# Mutating a minibinder against a Chloroflexota glyoxalase

A tryptophan in a target loop, just after a phenylalanine and a proline, was the landmark of this site on a glyoxalase from a Chloroflexota bacterium. A 78-residue helical minibinder was modelled against that loop and the neighbouring strands. Nothing was measured in the lab: every structure and outcome here was computed.

Target sequence: MITKLTHVTLMVQDQEEAANWFMENLGLIKVSDSPMGENARWVTLGIQNQPGLEIILQHYTWGPGDATEAGRAARIGKEQGFIFQVDDCHKMTAEMKTKGVKFVMEPSDFPWGIQAMFLDLYGNCHSLSQPPSQA

Starting binder: LSVEEFRRKFDAVTDEPDSRRSFIRLAVENLEDFKPFLRSHLRKLVKKSGVELSEEEFDFAFELHVQTFLAQAAQILQ

Co-folded model of the target and the binder:
């Protein structure tokens, strides 16, 4: 049986720049940063208190298949973003905005929770989602 | 349901869990009618943000917004 989803991928222009952006602005943590053969690095980020799920920051010049560098580069900034659950959407948004993060939807109250949406360093749109309070 | 009917029902939702759940169920059961309302509502929020998006960029944001709704609705309606 499947037991876990361990990795998702985000295509990046520069692994160090992207890692620093997500770490500084979202509080993600670096899980891996090591050489991978002669021409690549294995760089992954995780979420504190969610072990076993990693975001691969894949450099466009490296790919495990037949896709071209141009095809991979075209995905940068053109990918469906992630949904991040947060405990306090207003507070998280305020902190991110002081760091210069652009919000395309500021924290808004919906019947299904408080949500905001922001752009990462490449312009991919991601969601912050605060579930409704539990009674 | 029309956009105007969804707007009225959305505006009438209270903080009571049953009120929220009833609206969410209606929206899920009528998703294709709900999406035009949600799209219009999102355009207003994006305009309020002051960040300009191309139509392609807005479409990505709207798709994520619908997925975020569905993910939360699935949790709430269990």
């Amino acid at each position: 049986m499947i037991t876990k989803l361990t990795h998702v991928t985000l295509m990046v222009q520069d692994q160090e720049e992207a890692a620093n952006w997500f770490m500084e602005n979202l509080g993600l943590i670096k899980v891996s940063d090591s050489p991978m053969g002669e021409n690549a690095r294995w760089v992954t980020l995780g979420i504190q208190n969610q072990p076993g799920l990693e975001i691969i920051l894949q450099h466009y010049t490296w790919g495990p298949g037949d896709a071209t560098e141009a095809g991979r580069a075209a995905r940068i900034g053109k990918e469906q973003g992630f949904i991040f659950q947060v405990d306090d959407c207003h507070k998280m948004t305020a902190e991110m905005k002081t760091k210069g993060v652009k919000f395309v939807m500021e924290p808004s109250d919906f019947p299904w929770g408080i949500q905001a949406m922001f752009l990462d360093l490449y312009g991919n749109c991601h969601s912050l989602s605060q579930p409704p309070s539990q009674a | 349901l029309s956009v105007e009917e969804f707007r009225r029902k959305f505006d009438a939702v209270t903080d009571e869990p049953d009120s929220r759940r009833s609206f969410i169920r209606l929206a899920v059961e009528n998703l294709e009618d709900f999406k035009p309302f949600l799209r219009s509502h999102l355009r207003k929020l994006v305009k309020k943000s002051g960040v300009e998006l191309s139509e392609e960029e807005f479409d990505f944001a709207f798709e994520l917004h619908v997925q975020t709704f569905l993910a939360q609705a699935a949790q709430i309606l269990q």

The binder surrounded target Pro111 and Trp112 with mostly hydrophobic side chains, while its third and fourth helices covered the strands. Each variant was built on the current lead and compared with it.

## I24T and I76V

With I24T and I76V, the predicted strength of binding grew, and this variant became the lead. In binder helix 2, Thr24 only grazed target Pro111 and Trp112, where isoleucine had packed. In helix 4, Val76 kept its contacts with target Trp112 and Pro132. Binder Phe23 now reached the tryptophan, and binder His65 hydrogen-bonded to target Gln115. Trimming may have let the helices settle closer, though neither mutation was tested alone.

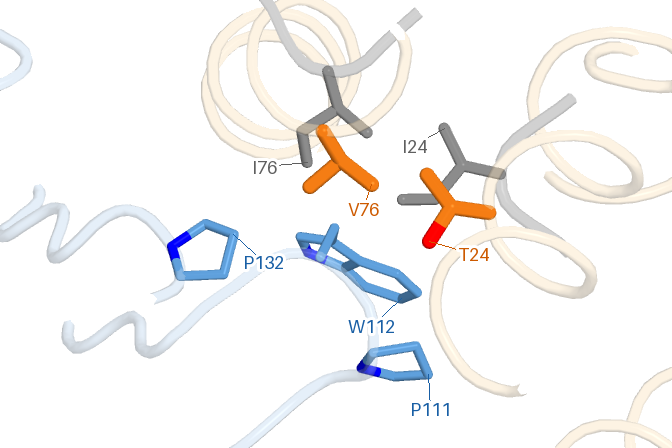
I24T and I76V near target Pro111, Trp112 and Pro132, with old side chains gray, new ones orange and target residues blue. Dashes in these pictures mark polar contacts in a single prediction; the discussion ignores those that don't recur across predictions.

## H65Y

With H65Y present, the binder's modelled hold loosened sharply. Tyrosine in helix 4 still packed against target Met105, Phe110, Gln115 and Met117, but lost histidine's hydrogen bond to Gln115. Binder Arg20 and Ser49 also lost bonds to the target backbone, suggesting that the larger ring disturbed the wider fit.

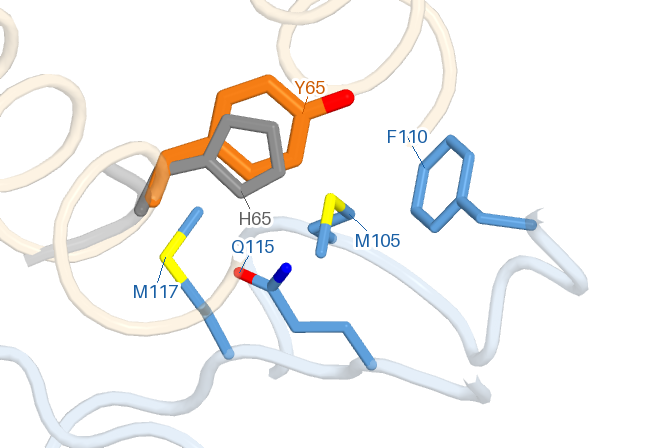
H65Y beside target Met105, Phe110, Gln115 and Met117.

## V46A and T68N

The computed verdict on V46A with T68N was detrimental. Binder position 46, in helix 3, hardly reached target Val104 either way. Asn68 kept threonine's hydrogen bond to target Ser127 and added bonds to Gln115 and Ser129, but binder His65 lost its own to Gln115. The added bonds may have come at the expense of existing contacts.

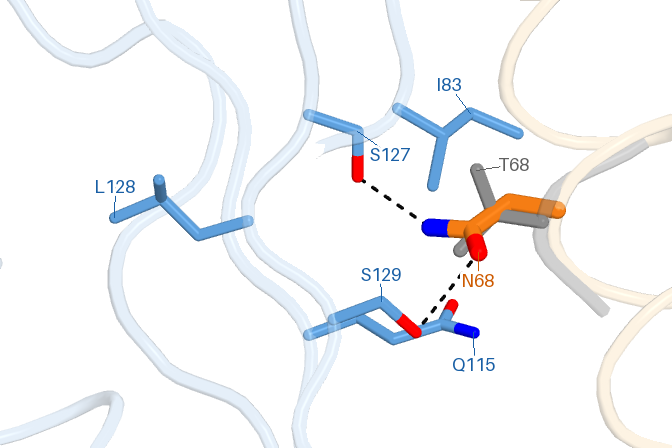
T68N among target Ile83, Gln115, Ser127 and Ser129.

## S49Q

S49Q decreased predicted affinity relative to the current lead. Binder Ser49, in helix 3, had hydrogen-bonded to the backbone of target Val104. Glutamine bonded to the target's Phe103 backbone instead and packed on Val104 and Glu106. The short serine probably suited this close approach better.

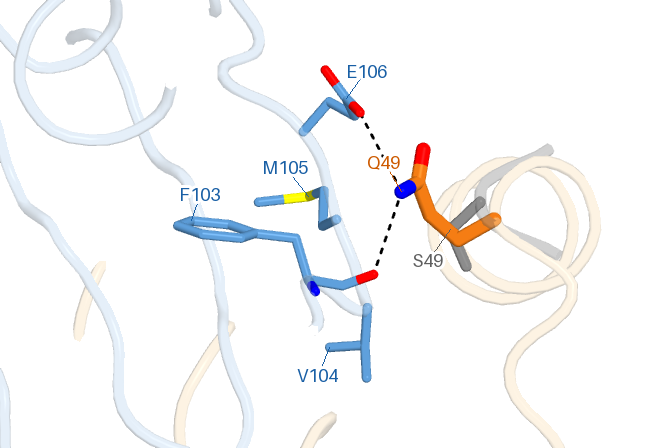
S49Q alongside target Phe103, Val104 and Glu106.

## L45R and L64H

The binder bearing L45R and L64H was expected to stick less well than the lead. Arg45 stayed on target Met105 and added hydrogen bonds to Ser108 and the Glu106 backbone. His64 bonded to target Phe82 and Ser127 but gave up leucine's packing on Ile83 and Cys125. The new polar contacts may not have repaid the cost of shedding water.

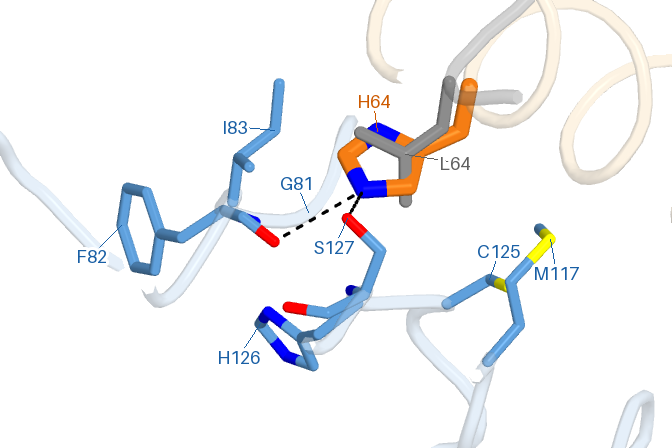
L64H near target Phe82, Ile83, Cys125 and Ser127.

## F34I

For F34I, computed binding strength shrank. Binder Phe34, in helix 3, had packed against target Trp112, whereas isoleucine made no lasting target contact. Binder Leu38 lost the tryptophan too. The aromatic ring apparently supplied reach that a shorter, branched side chain lacked.

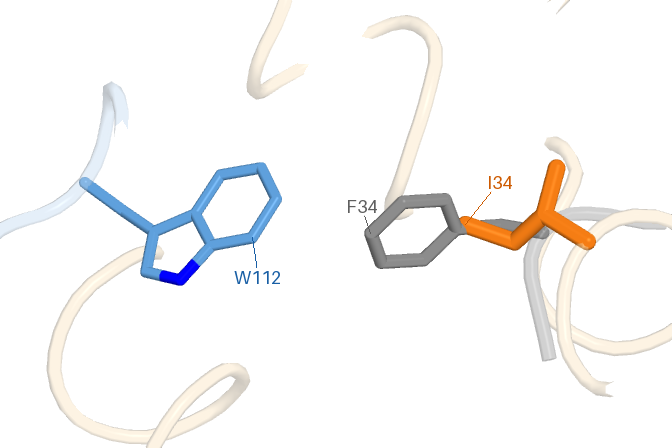
F34I next to target Trp112.

## T24A

Once T24A was introduced, the predicted hold slackened greatly. Threonine's glancing contact with target Pro111 and Trp112 disappeared, as did binder Arg20's hydrogen bond to the target Phe110 backbone. So faint a contact hardly explains the drop; perhaps threonine helped position Arg20, one helical turn away.

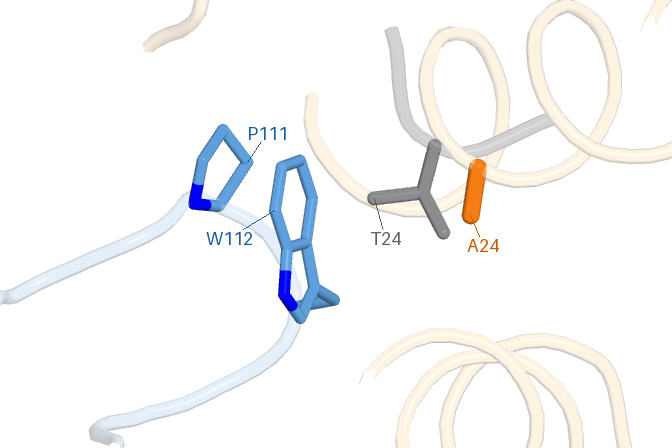
T24A near target Pro111 and Trp112.

## L64R and F69Y

L64R with F69Y was predicted to be harmful. Arg64 hydrogen-bonded to the target Gly81 backbone and kept Ile83, but left Cys125 and His126. Tyr69 packed on target Trp112 as phenylalanine had. A charge on this partly hydrophobic patch seemed a plausible cost, although the added hydroxyl could also have contributed.

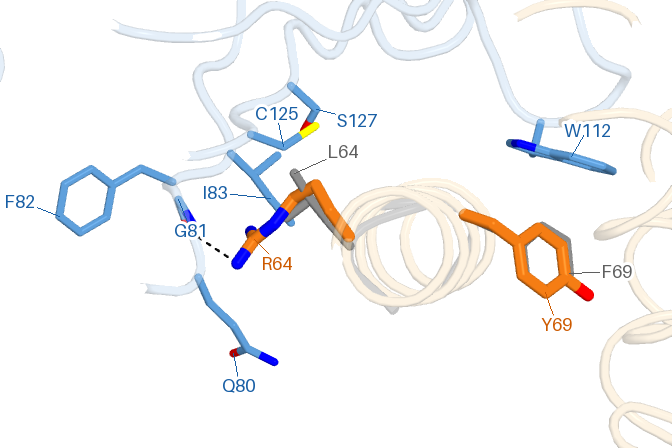
L64R and F69Y with target Gly81, Ile83, Trp112 and Cys125.

## R20V and F69K

Combining R20V and F69K put modelled affinity far below the lead's. Val20 packed on target Pro111 and Trp112 but could not reproduce arginine's salt bridge to Asp109 or hydrogen bond to the Phe110 backbone. Lys69 gained bonds to target Trp112 and Gly113, yet replaced an aromatic ring with a charged side chain. Either change could have been costly.

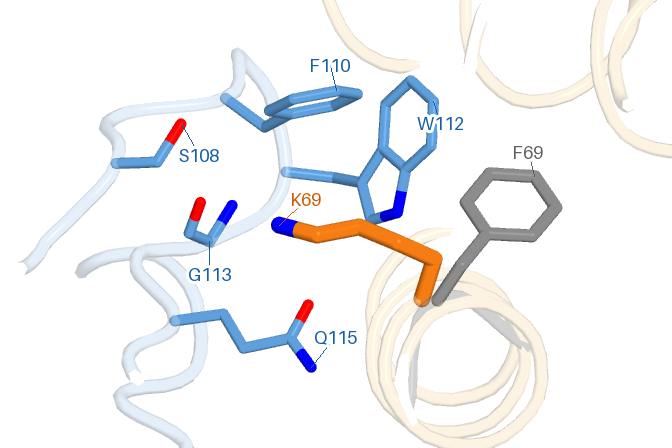
F69K beside target Phe110, Trp112, Gly113 and Gln115.

## F23D and F60I

A binder carrying F23D and F60I was predicted to stick far worse than the lead. Asp23, in helix 2, kept target Pro111 but lost Trp112. Ile60 packed on target Gln80, which phenylalanine had only brushed. Binder Phe10 and Leu38 also lost aromatic partners on the target, so I suspect the carboxylate disrupted the hydrophobic cluster.

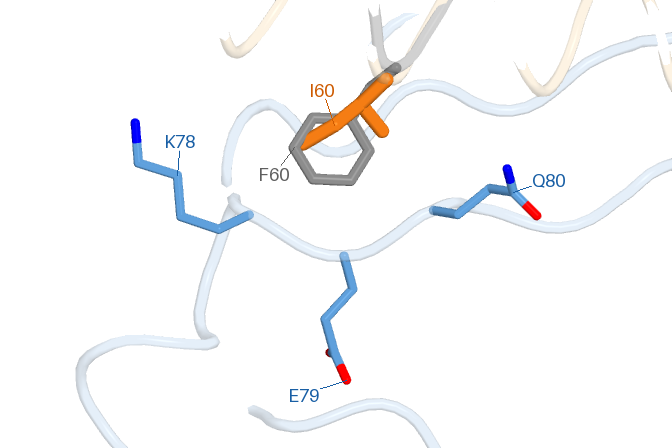
F60I near target Lys78, Glu79 and Gln80.

## A61Q

With A61Q, predicted binding strength fell steeply. Binder Ala61, in helix 4, had lain just within reach of target Met117 and Cys125. Glutamine packed on Cys125, but binder Leu42 and Leu53 lost target Met117 and Val104, respectively. The longer side chain probably wedged the surfaces apart.

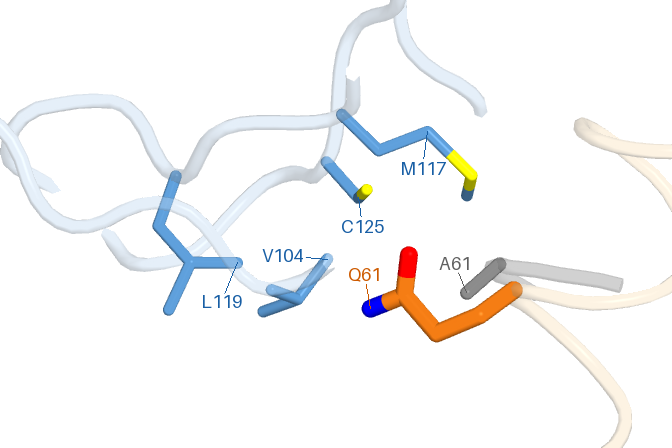
A61Q among target Val104, Met117, Leu119 and Cys125.

## V13L and E63S

Given V13L and E63S, the computed grip became much weaker. Leu13, in a binder loop, packed on target Pro111 as valine had. Ser63 hydrogen-bonded to target Gln80, which glutamate had scarcely reached. The contacts did not explain this loss.

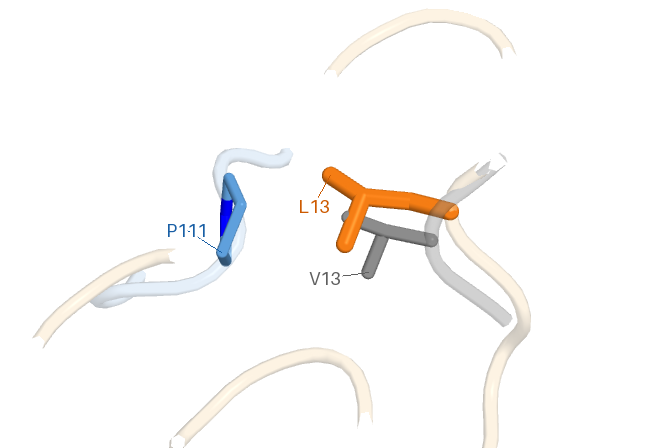
V13L against target Pro111.

## F60R

The predicted effect of F60R was beneficial, and it joined I24T and I76V in the lead. Binder Phe60, in helix 4, had only skimmed target Lys78 and Gln80. Arginine packed against Lys78, although binder Glu56 lost its salt bridge to that lysine. A long side chain with a water-friendly tip may have suited this polar loop better.

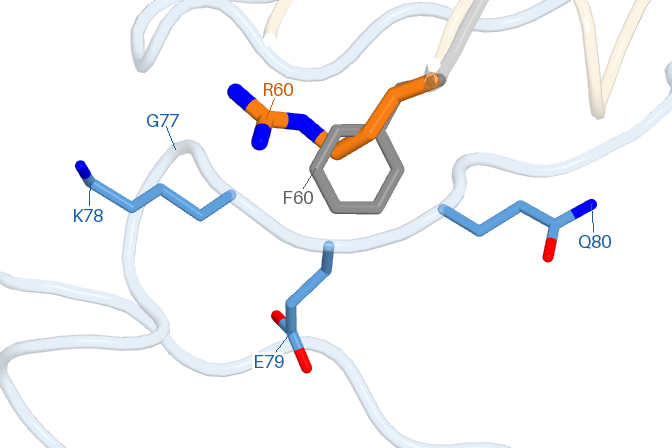
F60R beside target Lys78, Glu79 and Gln80.

## R20E

R20E left predicted affinity far below the new lead's. Glutamate still touched target Pro111 but lost the salt bridge to Asp109 and the bond to the Phe110 backbone. Binder Phe10 and Val13 also came off the loop. Charge repulsion may have compounded the loss of arginine's bonds.

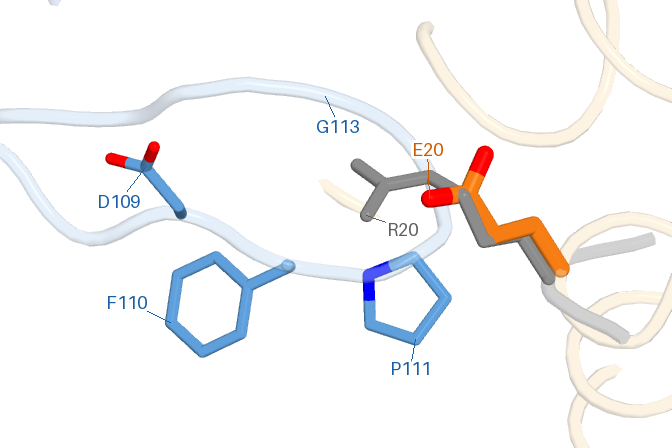
R20E near target Asp109, Phe110 and Pro111.

## R20N

The R20N binder was expected to adhere much more poorly than the lead. Neutral asparagine kept target Pro111 but lost the same two polar interactions, and binder Val13 again left the proline. Repulsion was therefore unlikely to be the whole story: arginine's reach and bonding seemed to matter.

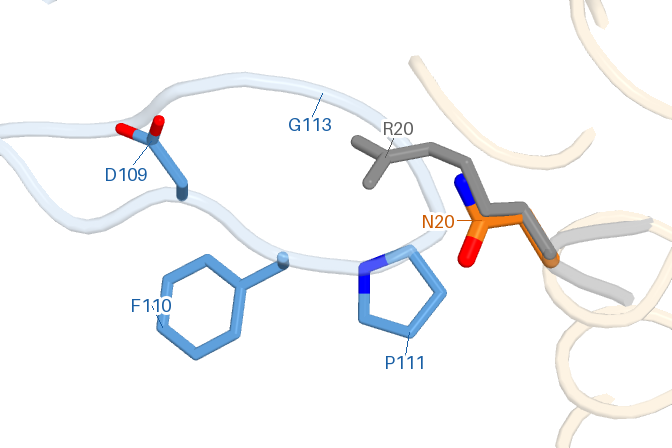
R20N with target Asp109, Phe110 and Pro111.

## R20K and A61K

For R20K with A61K, modelled binding strength dropped heavily. Despite its positive charge, Lys20 made neither of arginine's polar contacts. Lys61 packed on target Met117 and Cys125, while binder Leu53 lost target Val104 and binder Leu64 lost target Ile83. Both a missing anchor and crowding were plausible, and the pairing could not separate them.

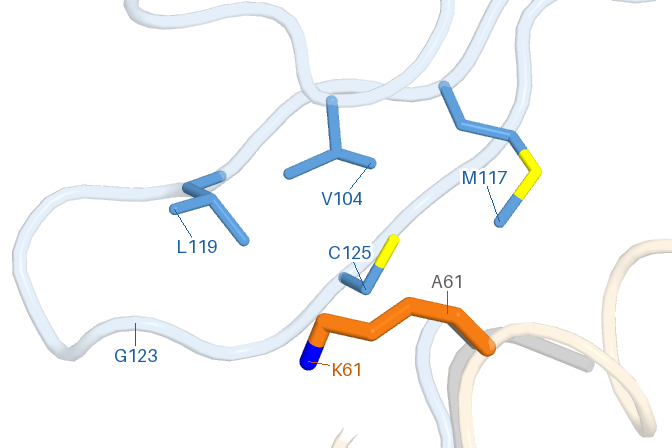
A61K among target Val104, Met117, Leu119 and Cys125.

## What this target wants from a binder

The best design carried I24T, F60R and I76V. Its predicted binding was far better than the starting design's, with a confidently modelled interface.

Final binder: LSVEEFRRKFDAVTDEPDSRRSFTRLAVENLEDFKPFLRSHLRKLVKKSGVELSEEEFDRAFELHVQTFLAQAAQVLQ

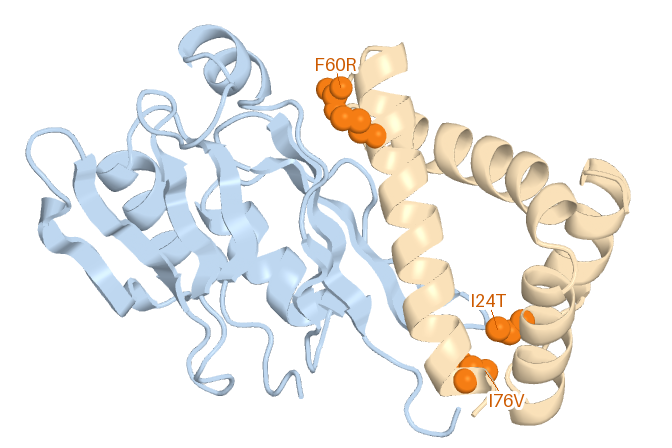
The final complex, with the target pale blue, the binder pale orange and side chains that differ from the start as orange spheres.

The predictions favored a hydrophobic collar around target Pro111 and Trp112, including binder Phe23, Phe34, Leu38 and Phe69, with the moderately sized Thr24 and Val76 at its edges. Beside it, they favored binder Arg20, which bonded to both target Asp109 and the Phe110 backbone.

Across the target strands, they favored binder leucines at 45 and 64, a small Ala61, and compact hydrogen-bonding residues: Ser49 for the target Val104 backbone, His65 for target Gln115 and Thr68 for target Ser127. At the polar rim by target Lys78, binder position 60 did better with arginine than phenylalanine.

The predictions argued against replacing binder Arg20, enlarging positions 49, 61 or 65, or shortening Thr24 or Phe34. Less certainly, since the evidence came from paired mutations, they discouraged trading hydrophobic packing for charges or extra hydrogen bonds.